Our target was the bacterial ribosome-associated translation inhibitor RaiA: MECTVTGRHMEISGELRRLVDRRLLPLERLLGDALVSADMVMATKHHRCVSELVVHARGDHRLHGLAEGSNWQAAVGAAVEKVMHQAQTLKGKWHGRRRDAAPSPRLAGTDDADTSADQGPGRE

Our starting binder was this nanobody, numbered sequentially rather than by an antibody scheme: QVQLQESGGGLVQAGGSLRLSCAVSGSSFSNLLMGWYRQAPGKQREFVASITVLDRPTYRDSVKGRFTISRDNAKNTVYLQMNSLKPEDTAVYYCNAQNGSISPNVPEAQYWGQGTQVTVSS

Predicted complex (target, then binder):
Amino acid sequence: MECTVTGRHMEISGELRRLVDRRLLPLERLLGDALVSADMVMATKHHRCVSELVVHARGDHRLHGLAEGSNWQAAVGAAVEKVMHQAQTLKGKWHGRRRDAAPSPRLAGTDDADTSADQGPGRE
Amino acid sequence: QVQLQESGGGLVQAGGSLRLSCAVSGSSFSNLLMGWYRQAPGKQREFVASITVLDRPTYRDSVKGRFTISRDNAKNTVYLQMNSLKPEDTAVYYCNAQNGSISPNVPEAQYWGQGTQVTVSS
């Protein structure tokens, strides 16, 4: 997964980069191969930490989280959490559309990989 | 809620330039990820460019260096300056808006304009 972290009028320390990488791990697990890239922009504004995350998922889906906090753990965490919710919804649409009503065994989570990302909930 | 109106499309010779505009009305322009997508006849809609709330642009590789996305928060408007146009750029161009602060339960996380036709002739 390609991950870019950019500071706006600030430097991105190694410690801050490691914080971002760590907070992105659950999202990477959630989306797996559907996660194409992540792009985080960070800025300070009136003593607040601002984090903006854009994730590009397969099928040209883009997920967006914007958050502020009193420290970087809070701002990064909240931005990632917003994207996590969007990613969960996206995955639900991929699986829900294929499942119909029957509890039958088009096993939820079966990777119809040959059909999944391109037939996702993005409507095209 | 959020409404998007594209303008600036038209017919242009290869090598020429056009500037697309997308006027945004409704709530919170300053919280929107803005972008442009395009769709040629018989093809899937594809990403062209986006610009984040913190002014970071991203481009499709095939337009990088030729197209420039920008936003004017005072006018609630996003622009796509398209230079060195090629016939392959012929498509309907759509403005797109996403709000990352919207609750996961709200299905209106994305908004689309009606599109503006760009035609590049040889």

The site lay mostly on the target's strands, flanked by a helix carrying Lys82, His85 and Gln86. The binder's CDR2 reached target Arg8, Asp39, Val41 and Glu52, while CDR1, CDR3 and framework Phe47 met target Val54, the stretch from Asp60 to His64, and the helix. Every structure and outcome you will meet here is a prediction, untested by experiment. Each candidate was made by mutating the incumbent, the best binder up to that point.

The candidate with Gly100→Leu, in CDR3, was predicted to bind far more weakly than the starting binder. The glycine's backbone had hydrogen-bonded to target His64, and with leucine no reliable complex emerged. Perhaps a side chain obstructed that close approach.

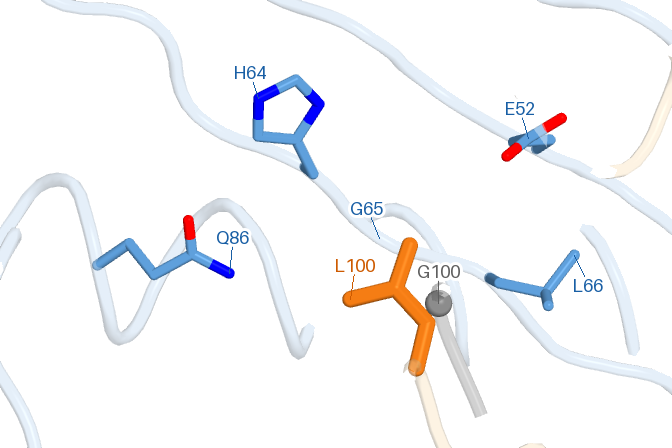
Gly100→Leu near target His64, Gly65 and Leu66, with the old side chain gray, the new one orange and the target's residues blue. The close-ups each come from a single predicted structure, whose polar contacts are dashed; some don't hold up in repeat predictions, and the text doesn't count them.

Relative to the incumbent, Asn99→Asp in CDR3 made the predicted interaction stronger. Both side chains only grazed target His64, but the binder shifted and its Ser101 backbone gained a hydrogen bond to target Lys82. The benefit may therefore have come indirectly, through the loop's placement. Asp99 was carried forward.

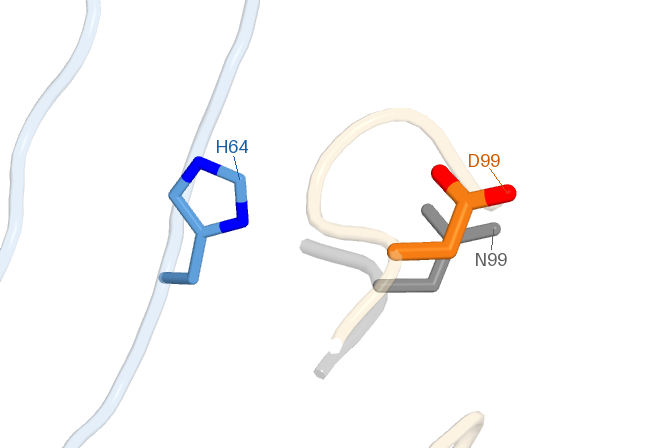
Asn99→Asp beside target His64.

With Ile102→Leu, also in CDR3, predicted affinity was badly compromised. Isoleucine had just brushed target Lys82, whereas leucine lay against target Leu66 and Glu68, pairing backbones with the latter. The repositioned binder gained polar contacts to target Asp60 and Arg62, but brought its Glu46 near the like-charged Asp60. Its Leu33 also left target Val54, and its Gln98 lost hydrogen bonds to target Arg62 and His64. Those costs apparently outweighed the gains.

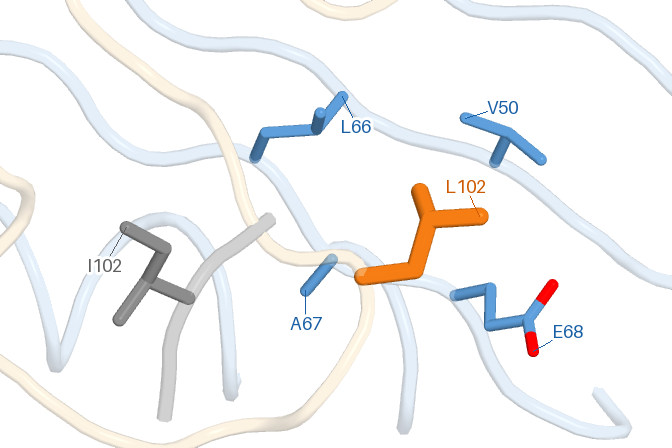
Ile102→Leu near target Leu66 and Glu68, with the old binder laid onto the new pose.

In the model, Gln98→Leu left the binder better at binding the target. This CDR3 glutamine had hydrogen-bonded to the backbone of target Arg62. Leucine gave that up, kept the main-chain bond to target His64, and nestled against Arg62, Leu63 and His64. Even charged and polar residues offer carbon surfaces, and covering them seemed worth more here than the lost bond. Leu98 joined the incumbent.

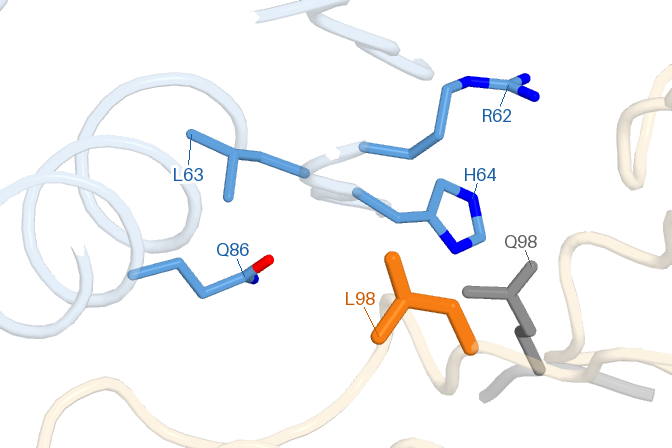
Gln98→Leu with target Arg62, Leu63 and His64.

Given Leu33→Thr/Ser101→Gly, predicted binding dropped sharply, and the model found no convincing arrangement. In CDR1, Leu33 had rested on target Val54 and His64; in CDR3, Ser101 had lightly touched target Leu66 and Lys82. Lost hydrophobic surface or a floppier loop could have been responsible, and we could not separate the two.

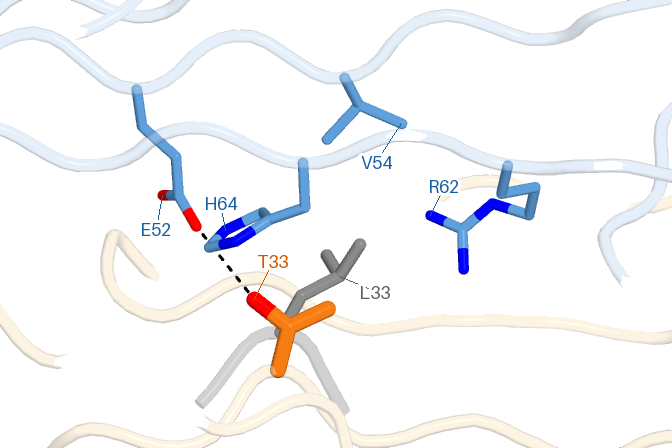
Leu33→Thr near target Val54 and His64.

The candidate with Leu33→Trp was predicted to fall far short of the incumbent. Leucine's fit against target Val54 and His64 again gave way to an uncertain complex. Tryptophan is amply hydrophobic, so I would infer that size and shape mattered here.

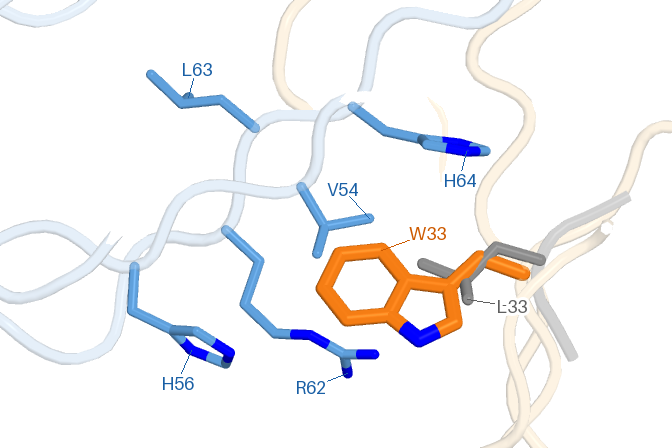
Leu33→Trp near target Val54, Arg62 and His64.

Asn31→Ala, in CDR1, made the predicted interaction neither stronger nor weaker. Either residue made only glancing contact with target His64 and Leu66, suggesting that the amide contributed little. The incumbent kept Asn31.

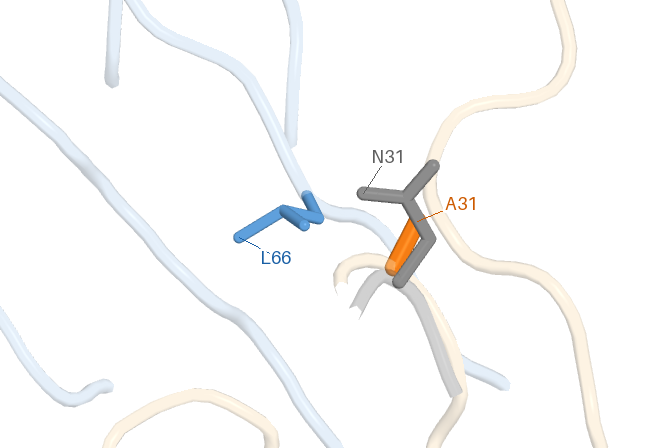
Asn31→Ala beside target Leu66.

For Ser50→Gly/Gly100→Ala, predicted affinity was severely reduced. In CDR2, position 50 lost its light contact with target Arg62. Gly100 had by now been making backbone hydrogen bonds to both target His64 and Leu66, and alanine kept neither. The binder shifted, gaining contacts to target Arg62 while its Val53 left target Glu52 and its Leu98 left target Leu63. Even a methyl group may have been too much at position 100, though the other mutation could share the blame.

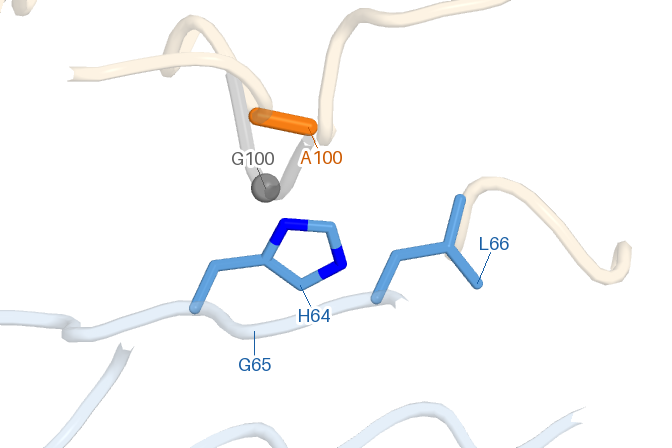
Gly100→Ala with target His64, Gly65 and Leu66.

Thr52→Ser/Pro57→Ala, both in CDR2, appeared in the model to make a better binder. The incumbent's Thr52 had simply leaned on the target's Glu52, whereas serine hydrogen-bonded to it. Position 57 had no lasting target contact either way. Binder Leu54 also settled against that glutamate, and framework Tyr37 gained a hydrogen bond to the backbone of target Asp60. A less hindered hydroxyl or a loop freed of proline might have helped, so the credit stayed with the pair, and both were carried forward.

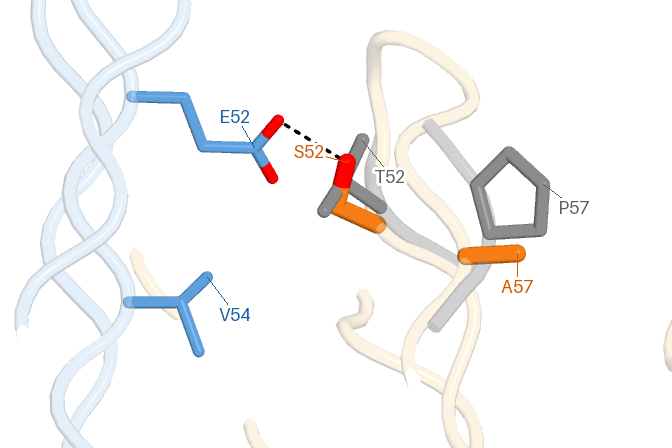
Thr52→Ser/Pro57→Ala with target Glu52 and Val54.

With Leu98→Lys, predicted binding fell steeply. Lysine preserved the backbone bond to target His64 and still lay along Arg62 and His64, but lost Leu63, while binder Tyr37 lost its bond to target Asp60. A positive charge beside an arginine was probably a poor substitute for a branched hydrophobic group.

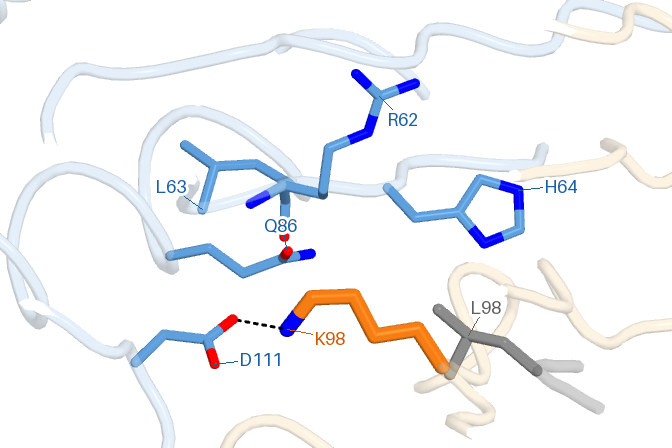
Leu98→Lys with target Arg62, Leu63 and His64.

The candidate with Asn96→Tyr, at the base of CDR3, heavily underperformed the incumbent in the prediction. Asparagine had made no consistent target contact, and tyrosine only skimmed target Arg62 as the binder shifted. The contacts did not explain so large a loss.

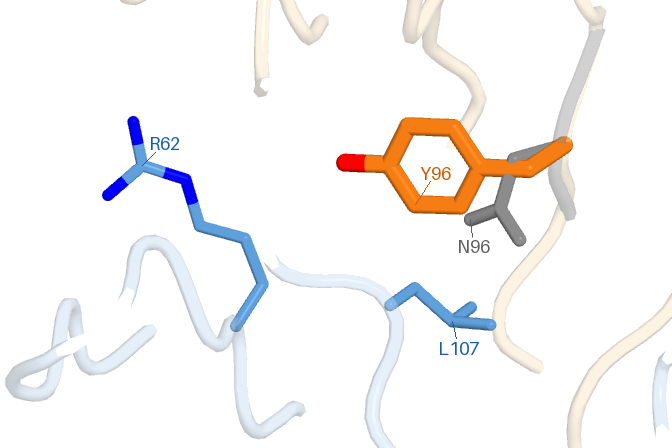
Asn96→Tyr near target Arg62, with the old binder superimposed on the new pose.

Relative to the incumbent, Thr58→Ser in CDR2 left the predicted interaction about as strong. A faint contact with target Asp39 disappeared, apparently at little cost. Thr58 stayed.

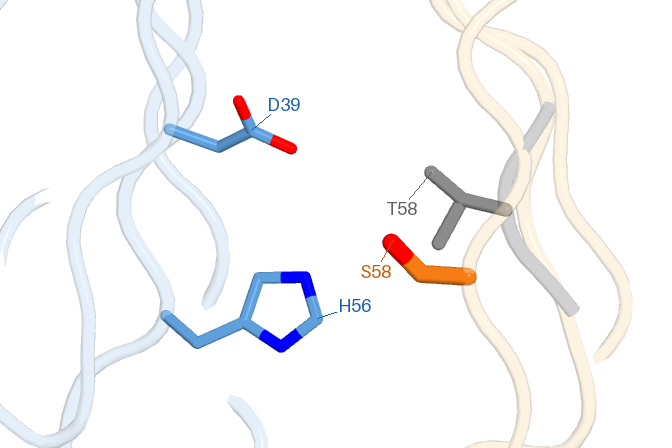
Thr58→Ser near target Asp39 and His56.

Predicted affinity with Ser50→Phe was greatly diminished. Serine had hardly touched target Arg62, while phenylalanine pressed against it. An aromatic ring can be a good partner for arginine, so the contacts alone did not account for the loss; crowding was one possibility.

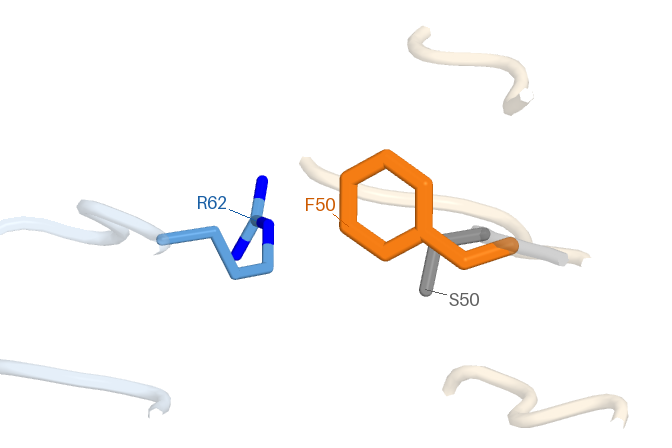
Ser50→Phe beside target Arg62.

In the model, Ser50→Tyr left the binder much worse at binding. In place of serine's slight contact with target Arg62, tyrosine hydrogen-bonded to target Asp39 and rested on Val54. Binder Leu54 picked up target Met42 and Val50, but framework Tyr37 lost its bond to target Asp60, and Phe47 no longer lay against that residue. Notice that both rings added contacts and still fared badly, suggesting little room at position 50.

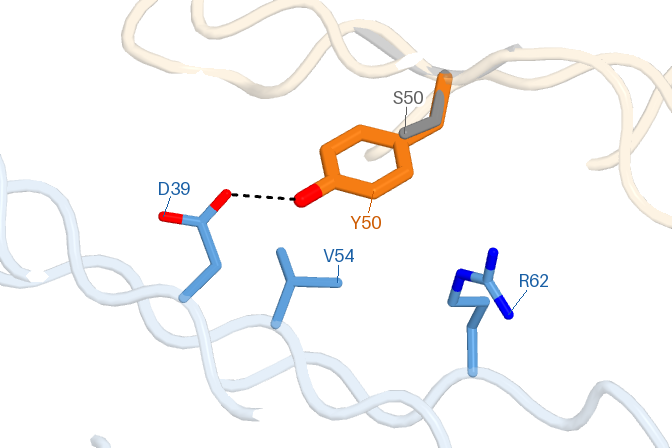
Ser50→Tyr with target Asp39, Val54 and Arg62, the old binder overlaid on the new pose.

Given Leu98→Asn/Gly100→Phe, predicted binding dropped a long way. Asparagine exchanged leucine's broad contact and backbone bond for a mere touch on target Arg62. Phenylalanine lay on target His64 and Gln86, without glycine's backbone bonds. As the binder moved, its Leu33 left target Val54 and its Val53 left target Glu52. Either mutation could have done the damage.

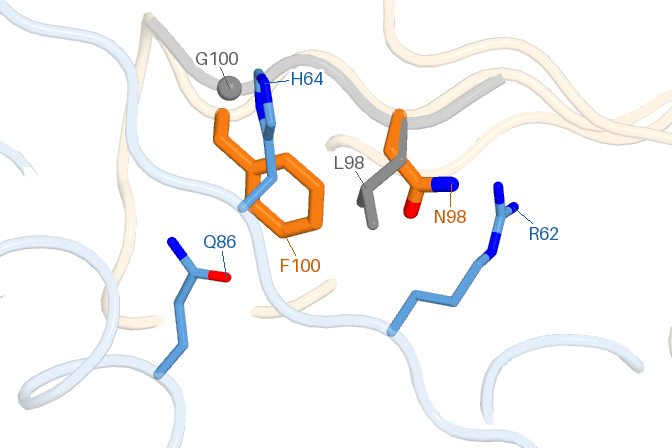
Leu98→Asn/Gly100→Phe with target Arg62, His64 and Gln86, the old binder overlaid on the new pose.

The candidate with Gly100→Lys was expected to bind far less well than the incumbent. Lysine lay against target His64, but glycine's backbone bonds to His64 and Leu66 vanished, as did binder Leu98's bond to His64. The binder shifted and its framework contacts rearranged. Even a flexible side chain seemed to prevent the two backbones from meeting.

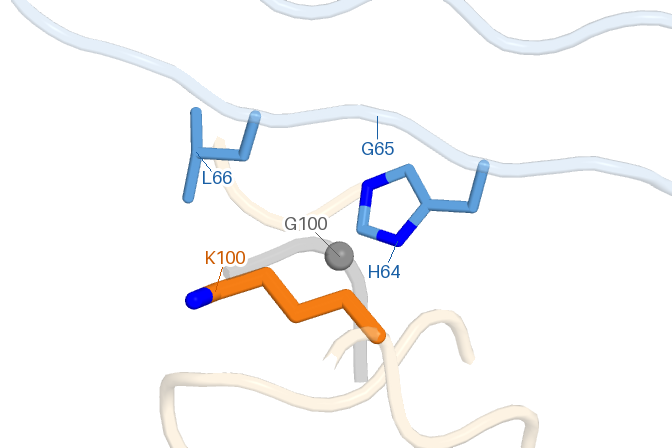
Gly100→Lys with target His64, Gly65 and Leu66.

Gly100→Tyr made the predicted interaction much weaker. Tyrosine hydrogen-bonded to the backbone of target Arg62 and covered Leu63, His64 and Gln86. Yet glycine's backbone bonds were gone, and in the shifted complex binder Leu98 lost both its contact with target Leu63 and its bond to His64. As with the other substitutions here, the likeliest reading was that close backbone pairing needed glycine.

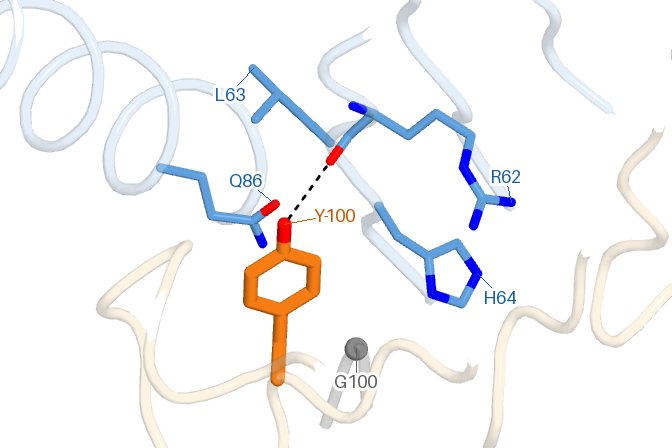
Gly100→Tyr with target Arg62, Leu63, His64 and Gln86, the old binder overlaid on the new pose.

With Leu54→Phe, in CDR2, predicted affinity was essentially unaltered. The ring extended leucine's contacts with target Val41 and Glu52 to Arg8, Ala43 and Val50, while the backbone kept its bond to Arg8 and lost the one to Glu52. The binder shifted, its Arg60 forming a salt bridge with target Asp60, its Val53 leaving target Leu66 and its Leu98 leaving target Leu63. Gains and losses seemed to cancel, and Leu54 stayed.

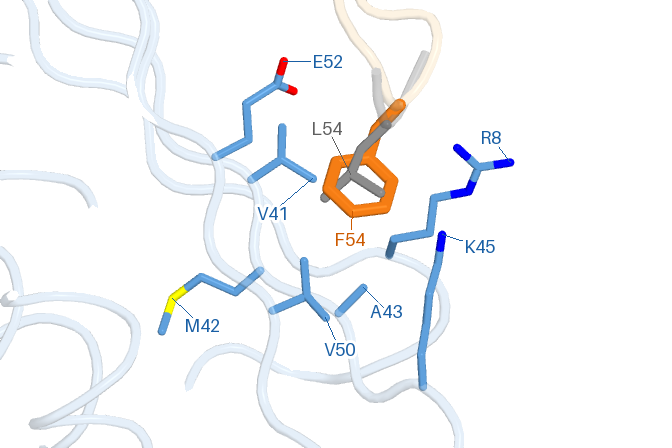
Leu54→Phe with target Arg8, Val41, Ala43, Val50 and Glu52.

That left Thr52→Ser/Pro57→Ala/Gln98→Leu/Asn99→Asp as the best design, confidently modelled and predicted to bind far better than the start: QVQLQESGGGLVQAGGSLRLSCAVSGSSFSNLLMGWYRQAPGKQREFVASISVLDRATYRDSVKGRFTISRDNAKNTVYLQMNSLKPEDTAVYYCNALDGSISPNVPEAQYWGQGTQVTVSS

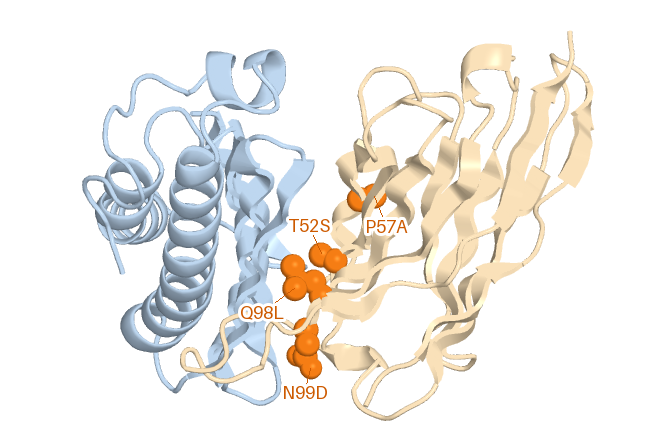
The final complex, with the target pale blue, the binder pale orange and the side chains that differ from the start as orange spheres.

So what did this target want? The predictions favored a CDR3 lying close along its strand, with Gly100 hydrogen-bonding through the backbone to target His64 and Leu66, and hydrophobic Leu98 covering target Arg62 to His64. They favored aspartate at 99 and isoleucine at 102, with binder Ser101 and Pro104 meeting the helix at Lys82 and His85. In CDR1, they favored medium-sized Leu33 against target Val54 and His64.

In CDR2, they favored serine at 50, a small hydroxyl at 52 for the target's Glu52 (tested only alongside Ala57), and a hydrophobic residue at 54 over target Val41. The modelled interface also held salt bridges from binder Asp55 to target Arg8 and from binder Arg56 to target Asp39, with framework Tyr37 and Phe47 bonding to target Asp60, though none of these four was mutated.

Binder positions 31 and 58 tolerated the small changes tried. The predictions argued against any side chain at 100, a positive charge at 98, and bulky rings at 33, 50 or 96. Above all, they favored preserving the backbone hydrogen bonds over adding side-chain contacts at their expense.